Interviewer: What is the target, and where is its site?

Designer: It is bS6, a small ribosomal subunit protein, from the Bacteroidota/Chlorobiota group. The site spans a face of strands, a neighbouring loop and a helix. Every structure and binding outcome here comes from computation, not experiment.

Interviewer: The target sequence is: MIHTRIYESVIILNATLEDVQIDAEVEKIKDFLQKNGAEVRAVEKWGRRRLAYAIKKKNNGFYVLYEFKAPGDVIAKLERQYHLNENIIRFLTIELDKKALKAKEVGHKMPGSEPPQQPAAAPAADAKGGTK

The starting design, a 77-residue minibinder, is: QEFNFDENSYRAIAKNLFFFMIEVFMETGSIKEVYRKGEKFIKKYGNSEDLKFIFKRVLRMFAKLFDLDLKEIEEDQ

Modelled complex:
Amino acid sequence: MIHTRIYESVIILNATLEDVQIDAEVEKIKDFLQKNGAEVRAVEKWGRRRLAYAIKKKNNGFYVLYEFKAPGDVIAKLERQYHLNENIIRFLTIELDKKALKAKEVGHKMPGSEPPQQPAAAPAADAKGGTK
Amino acid sequence: QEFNFDENSYRAIAKNLFFFMIEVFMETGSIKEVYRKGEKFIKKYGNSEDLKFIFKRVLRMFAKLFDLDLKEIEEDQ
């Protein structure tokens, strides 16, 4: 055991899937990670959103982010599952390097606590209006 | 009613920045415009080192996920 690392993996699912099918795909990947020794730290469904450009004649996708800690050999297995999955349009898995991990830990220790914001983010409402 | 930044706030900001980058690229086709407008977007939240790190990480994720080259922005060589 040995050299586990923290990864972020984004997948884009076919947005024409029904919500139940999407949920099943999301759980399938989470289960695969867990069965292969990964510690899944977050699963975030970002929802149906546009693609930056058309991919395979689709203009929308359903985005999911996974954050997990695992040995590196899990990544090849995970990406093979992604390649075999007809419902996954695109994916990207990035290892967090040492500097990224430090910055992330410092951010977690910032004062204050938590404000559970959902993705409502664009604060444009208060500053400018309009663009966001 | 205390508004503090924490991991959930940063994740929400990162998510919204990512999709803002998608909208900018759909409108402009330009990774340079994604950088310029994305930087403006993140600065509305402040100038902390964590926000600068989030911006760079989200930009790289966006570019890699959509097979876009960042060399035009870095101009390093």

The first step makes binder replacements F3->Y and M26->R. F3 has no lasting contact, while M26, in helix 1, rests against target R50 and A52. Is predicted binding worse?

Designer: No, it is better, and both are carried forward. Y3 stays free. R26 keeps methionine's contacts and hydrogen-bonds to the target's L51 backbone, despite the like charge of R50. The binder repositions, and its E23 forms a salt bridge with R50. These polar links may help, but neither replacement is tested alone.

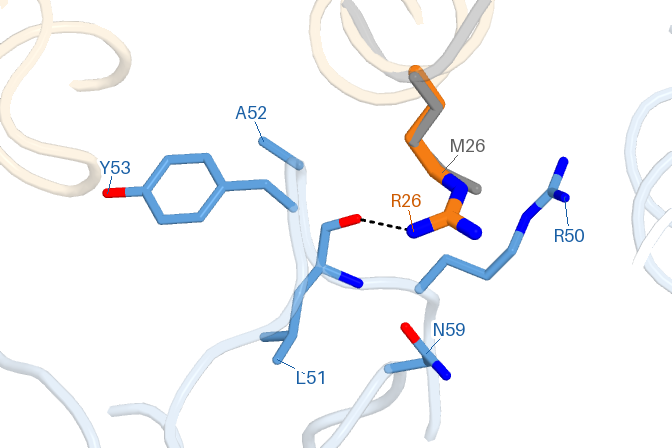
M26->R near target R50, L51 and A52, with the old binder overlaid on the new pose, the old side chain gray, the new orange and target residues blue. Throughout, dashed lines are the polar contacts of just the one model drawn; the description keeps to bonds found in a majority of the models.

Interviewer: Next come E23->R and R26->Y, at the binder residues linked to target R50 and L51. True or false: predicted binding strengthens.

Designer: False; it is essentially unchanged, so neither is kept. R23 puts a like charge beside R50, while Y26 hydrogen-bonds to R50 and lies against it and A52. Gains and losses may cancel.

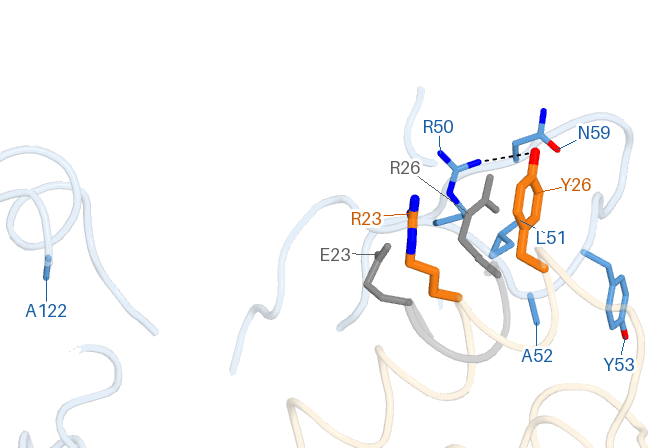
R26->Y and E23->R near target R50, L51 and A52.

Interviewer: In binder helix 3, L65 touches target I12, R90 and F91, and F66 nestles among I12, L51, A52, Y53, I55 and Y63. Are L65->F and F66->Y predicted to strengthen or weaken binding?

Designer: To weaken it greatly. F65 adds target V10 and L92. Y66 hydrogen-bonds to target Y63 and the A52 backbone but leaves I12 and L51. Extra bulk or a hydroxyl may unsettle this greasy pocket.

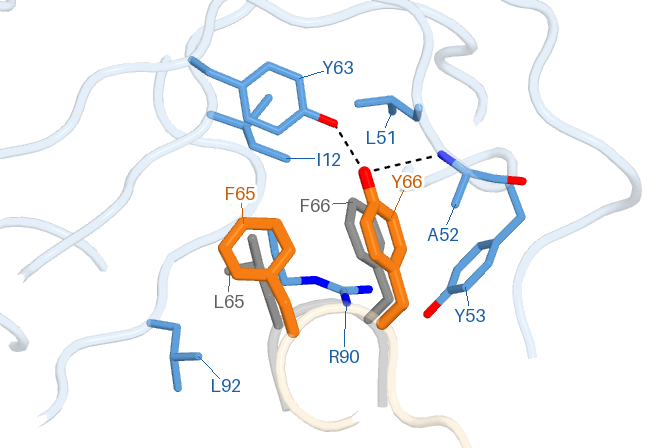
F66->Y and L65->F near target I12, A52, Y63 and R90.

Interviewer: Binder I22 touches target R50, A52 and Y63, and binder I54 touches A103. Do I22->W and I54->Y give a worse predicted binder than the best design so far?

Designer: Yes, far worse. The model cannot place it reliably, so new contacts are unknown. The large rings may simply not fit.

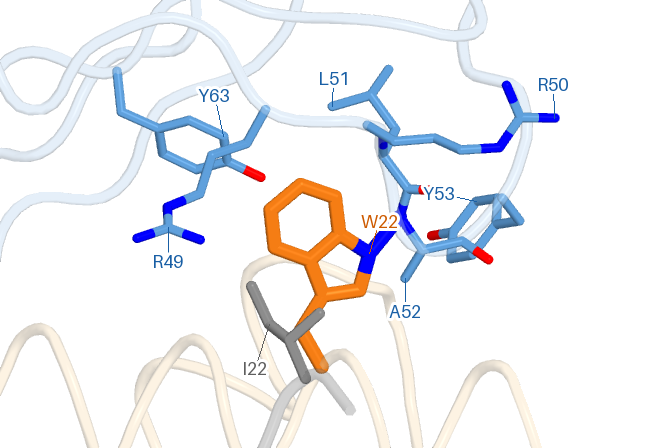
I22->W near target R50, A52 and Y63.

Interviewer: Binder F53 lies along target K99, A100 and A103, with I54 also on A103. True or false: F53->S with I54->L improves predicted binding.

Designer: False; it barely moves. Both new residues lose steady contact with the target helix, suggesting that this packing is dispensable.

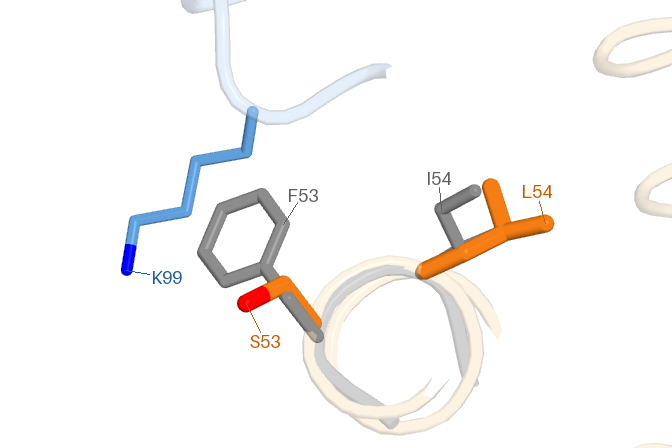
F53->S and I54->L near target K99, with the old binder overlaid on the new pose.

Interviewer: Binder F18 sits against target W46 and Y63, while Y45, in helix 2, is free. Which way do F18->N and Y45->K move predicted binding?

Designer: Sharply down. K45 stays free. N18 still meets W46, but both it and binder F19 lose Y63. A small amide probably covers this aromatic surface poorly, though K45 could contribute.

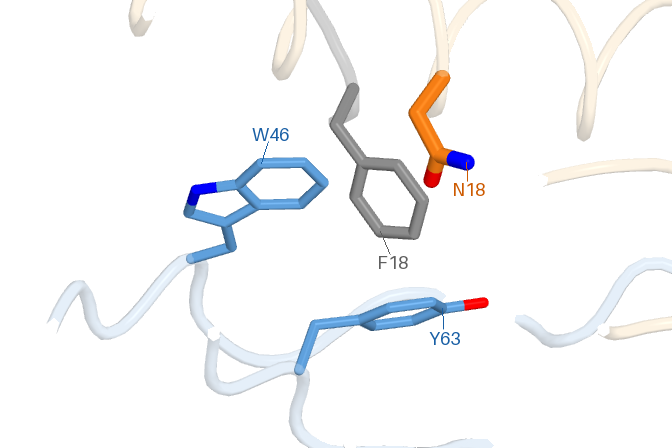
F18->N near target W46 and Y63.

Interviewer: Binder R11 forms salt bridges with target E44 and E67, near the like charge of K104, and F53 lies on the target helix. Is predicted binding worse after R11->Y and F53->Y?

Designer: No, about the same. Y11 rests against target E44 and L65, while binder Y53 hydrogen-bonds to D97 and retains K99 and A100. These may offset the lost bridges.

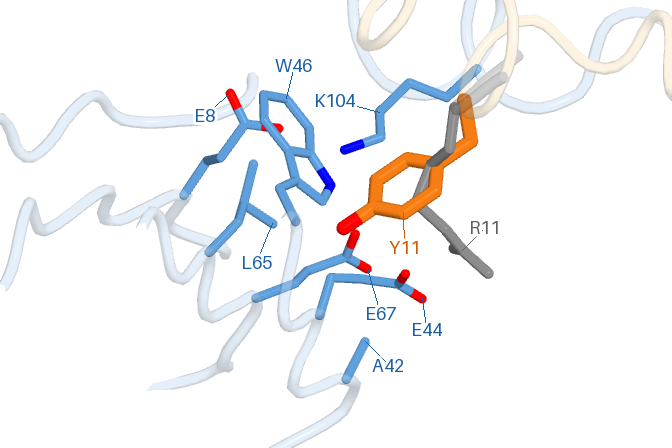
R11->Y near target E44, L65 and E67.

Interviewer: Now F5->L changes a free binder loop residue, and R11->N changes that bridging arginine. True or false: predicted binding improves.

Designer: False; it holds level. L5 remains free, and N11 hydrogen-bonds to target K104. The arginine's bridges again seem replaceable.

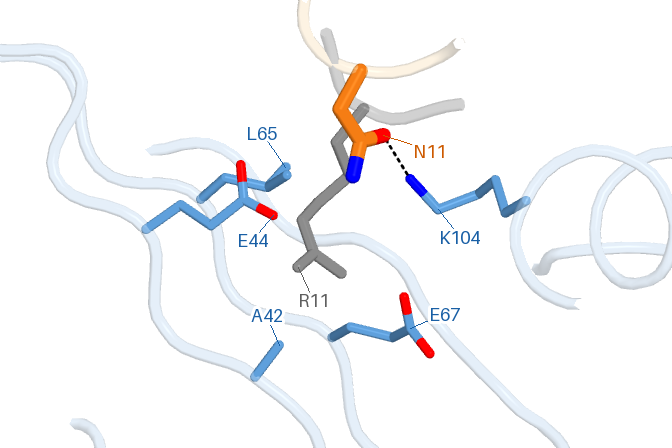
R11->N near target E44, E67 and K104.

Interviewer: Binder Y10 touches target K104, and E23 bridges to R50. Should Y10->L and E23->D strengthen or weaken binding?

Designer: Neither; the prediction stays about the same. Both shorter side chains lose their partners, so those contacts probably contribute little.

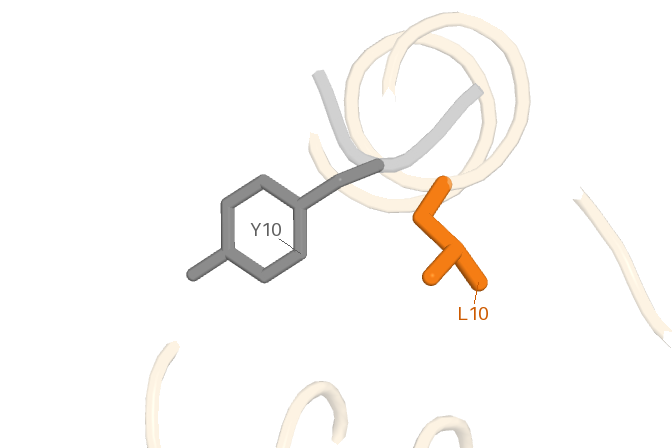
Y10->L, with the old binder overlaid on the new pose and no target residue close enough to draw.

Interviewer: Binder D6 has a backbone hydrogen bond with target H108, and R26 bonds to L51. Do D6->N and R26->H worsen predicted binding?

Designer: No, it is similar. N6 lets go, and H26 hydrogen-bonds to target R50. Position 26 seems to accept various hydrogen-bonding side chains.

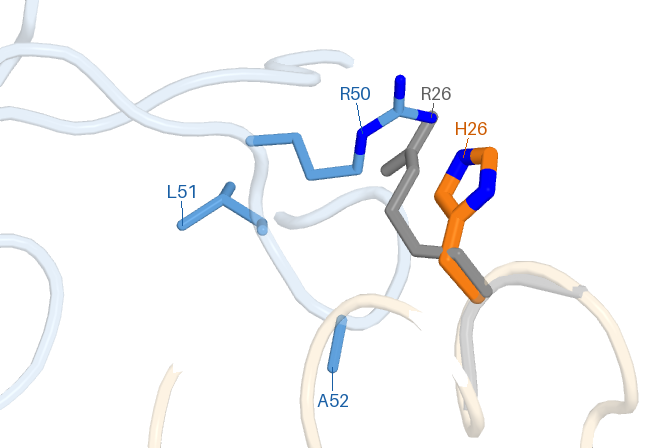
R26->H near target R50, L51 and A52, with the old binder overlaid on the new pose.

Interviewer: Binder A12 just grazes target S113, and E23 pairs with R50. True or false: A12->V with E23->D strengthens predicted binding.

Designer: False; it is essentially unchanged. Neither new residue holds a contact, again suggesting that the R50 bridge is optional.

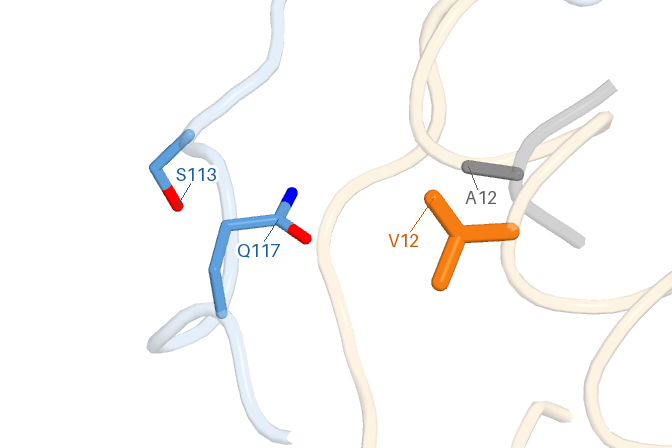
A12->V near target S113 and Q117.

Interviewer: Binder A14, in helix 1, and V34, in helix 2, have no lasting target contacts. Are A14->Q and V34->A predicted to strengthen or weaken binding?

Designer: To strengthen it, and both join the best design so far. A34 stays free, but Q14 hydrogen-bonds to target E8 and leans on W46. Binder R11 trades its E44 bridge for E8, and binder M61 reaches W46. Glutamine's length and amide plausibly suit this spot, though the gain belongs to the pair.

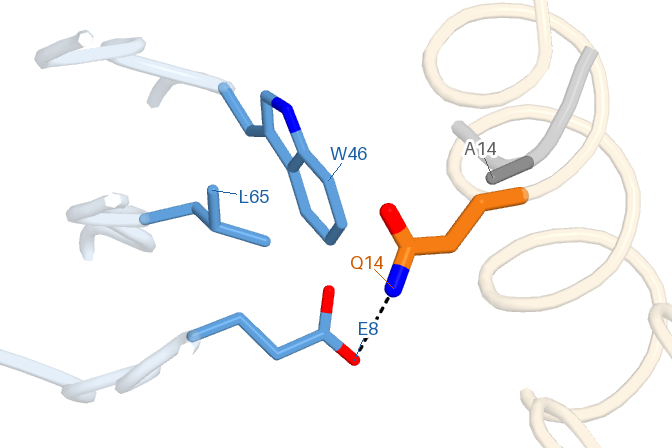
A14->Q near target E8, W46 and L65.

Interviewer: Binder K15 lies against target W46, near the positive R49, and F20 is free. Is predicted binding worse after K15->E and F20->Y?

Designer: Yes, much worse. Y20 stays free, and E15 keeps W46 and gains a salt bridge with R49. But the binder moves, pulling its R11 off target E8 and L65, and its Q14 off W46. Those losses may outweigh the attractive charge pair.

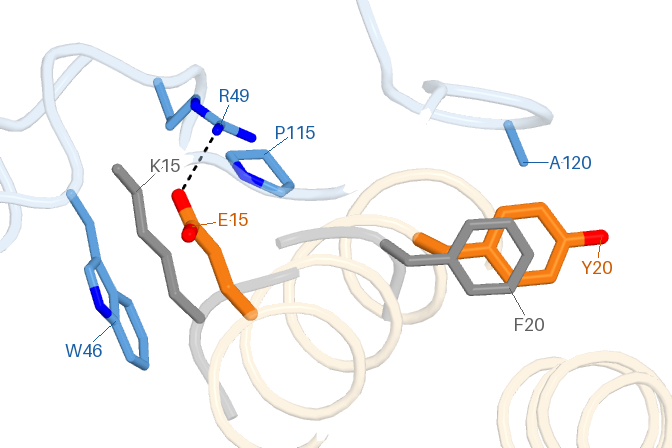
K15->E and F20->Y near target W46 and R49.

Interviewer: Take F20->Y with E23->D instead. Binder F20 is free, and E23 now only brushes target R50. True or false: predicted binding improves.

Designer: False; it is much the same. Neither new residue engages the target. Tyrosine seems tolerated here, which casts suspicion on E15 in the previous step without isolating it.

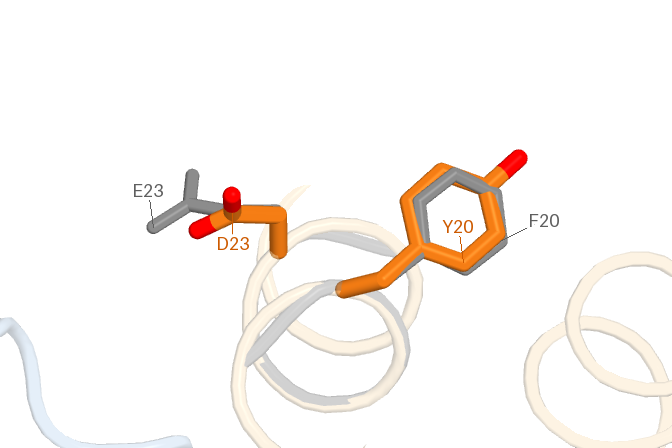
E23->D and F20->Y, with the old binder overlaid on the new pose and no target residue close enough to draw.

Interviewer: Binder I22 now touches target A52 and Y63, and D50 touches A103. Do I22->Q and D50->S raise or lower predicted binding?

Designer: Neither appreciably. S50 keeps A103. Q22 lies against target L51 and A52 and hydrogen-bonds to Y63 and the R50 backbone, while binder R26 loses its L51 bond. A slim polar side chain apparently fits here.

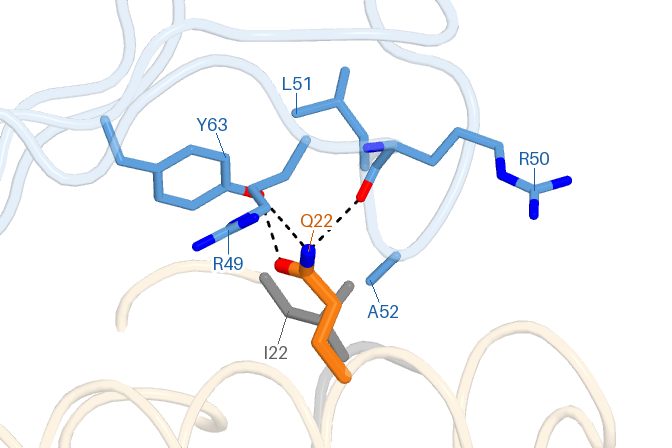
I22->Q near target R50, L51, A52 and Y63.

Interviewer: Binder E27 and K44 have no stable target partners. Do E27->K and K44->S make predicted binding worse?

Designer: No, it stays about level. The new residues are also free, which probably explains it.

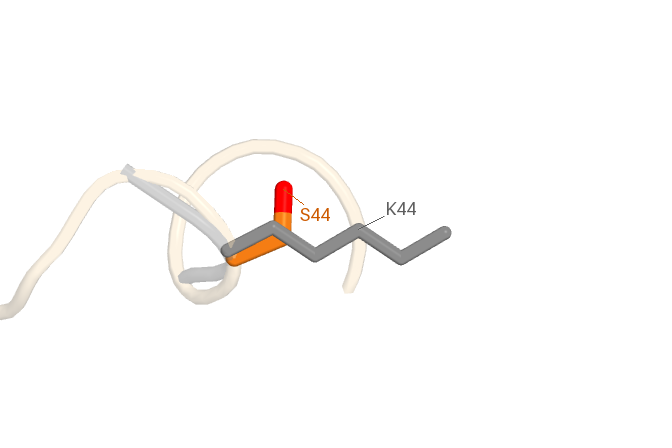
K44->S, with the old binder overlaid on the new pose and no target residue close enough to draw.

Interviewer: Binder F25 touches target A52, and F66 fills the pocket between I12 and the loop. True or false: F25->E with F66->R strengthens predicted binding.

Designer: False; it falls steeply. E25 still meets A52, but R66 retains only target Y53 and loses its backbone hydrogen bond. Binder F18 and I22 also slip off W46 and A52, respectively. Charge probably suits this hydrophobic area badly, though either replacement could be responsible.

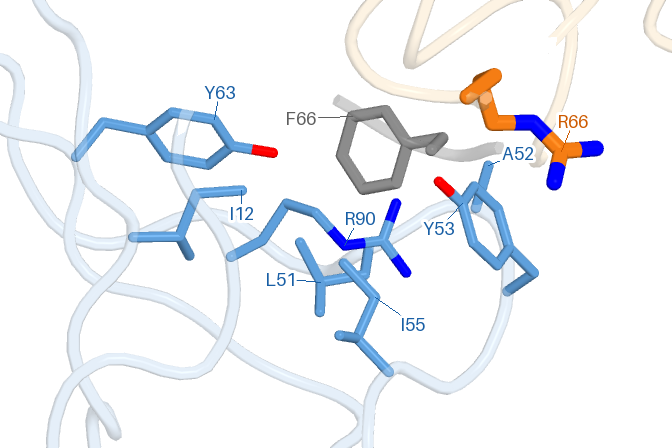
F66->R near target I12, Y53, I55 and Y63.

Interviewer: Neither binder F20 nor V58, in helix 3, holds a target contact. Are F20->Y and V58->T expected to strengthen or weaken binding?

Designer: Neither; predicted binding is about the same. Both remain free. Binder Q14 loses its hydrogen bond to target E8, so that bond alone may not be essential.

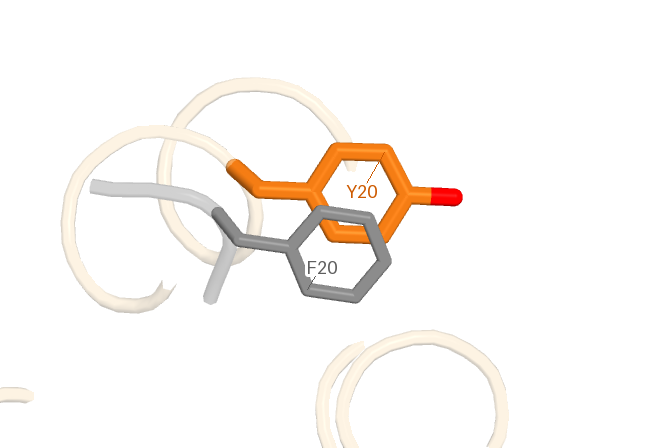
F20->Y, with no target residue close enough to draw.

Interviewer: Which design comes out best overall?

Designer: The one carrying F3->Y, M26->R, A14->Q and V34->A. It is predicted to bind better than the start, with a confidently modelled interface.

Its sequence is: QEYNFDENSYRAIQKNLFFFMIEVFRETGSIKEAYRKGEKFIKKYGNSEDLKFIFKRVLRMFAKLFDLDLKEIEEDQ

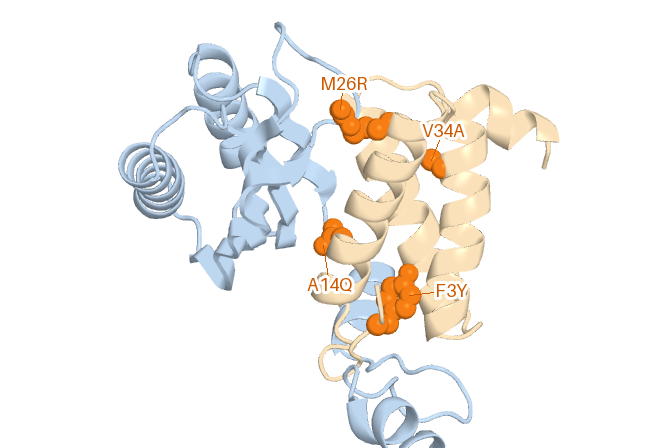
The whole final complex, with the target pale blue, the binder pale orange and side chains that differ from the start as orange spheres.

Interviewer: So what does this target want from a binder?

Designer: The predictions favor a hydrophobic core. Binder F18 and F19 cover target W46 and Y63, binder M61 and L65 meet L92, and F66 fills the pocket lined by I12, L51, I55 and Y63. Around it, they favor glutamine at binder position 14, reaching target E8 and W46, and a hydrogen-bonding residue at 26, beside R50. Position 22 accepts isoleucine or glutamine, while 11, 23, 53 and 54 are fairly forgiving.

Because replacements come in pairs, the warnings are inferences. The predictions argue against a small polar residue at binder position 18, glutamate at 15, tyrosine or arginine at 66, and the bulky pair of tryptophan at 22 and tyrosine at 54. They favor preserving the core's fit over adding a salt bridge or hydrogen bond that disturbs it.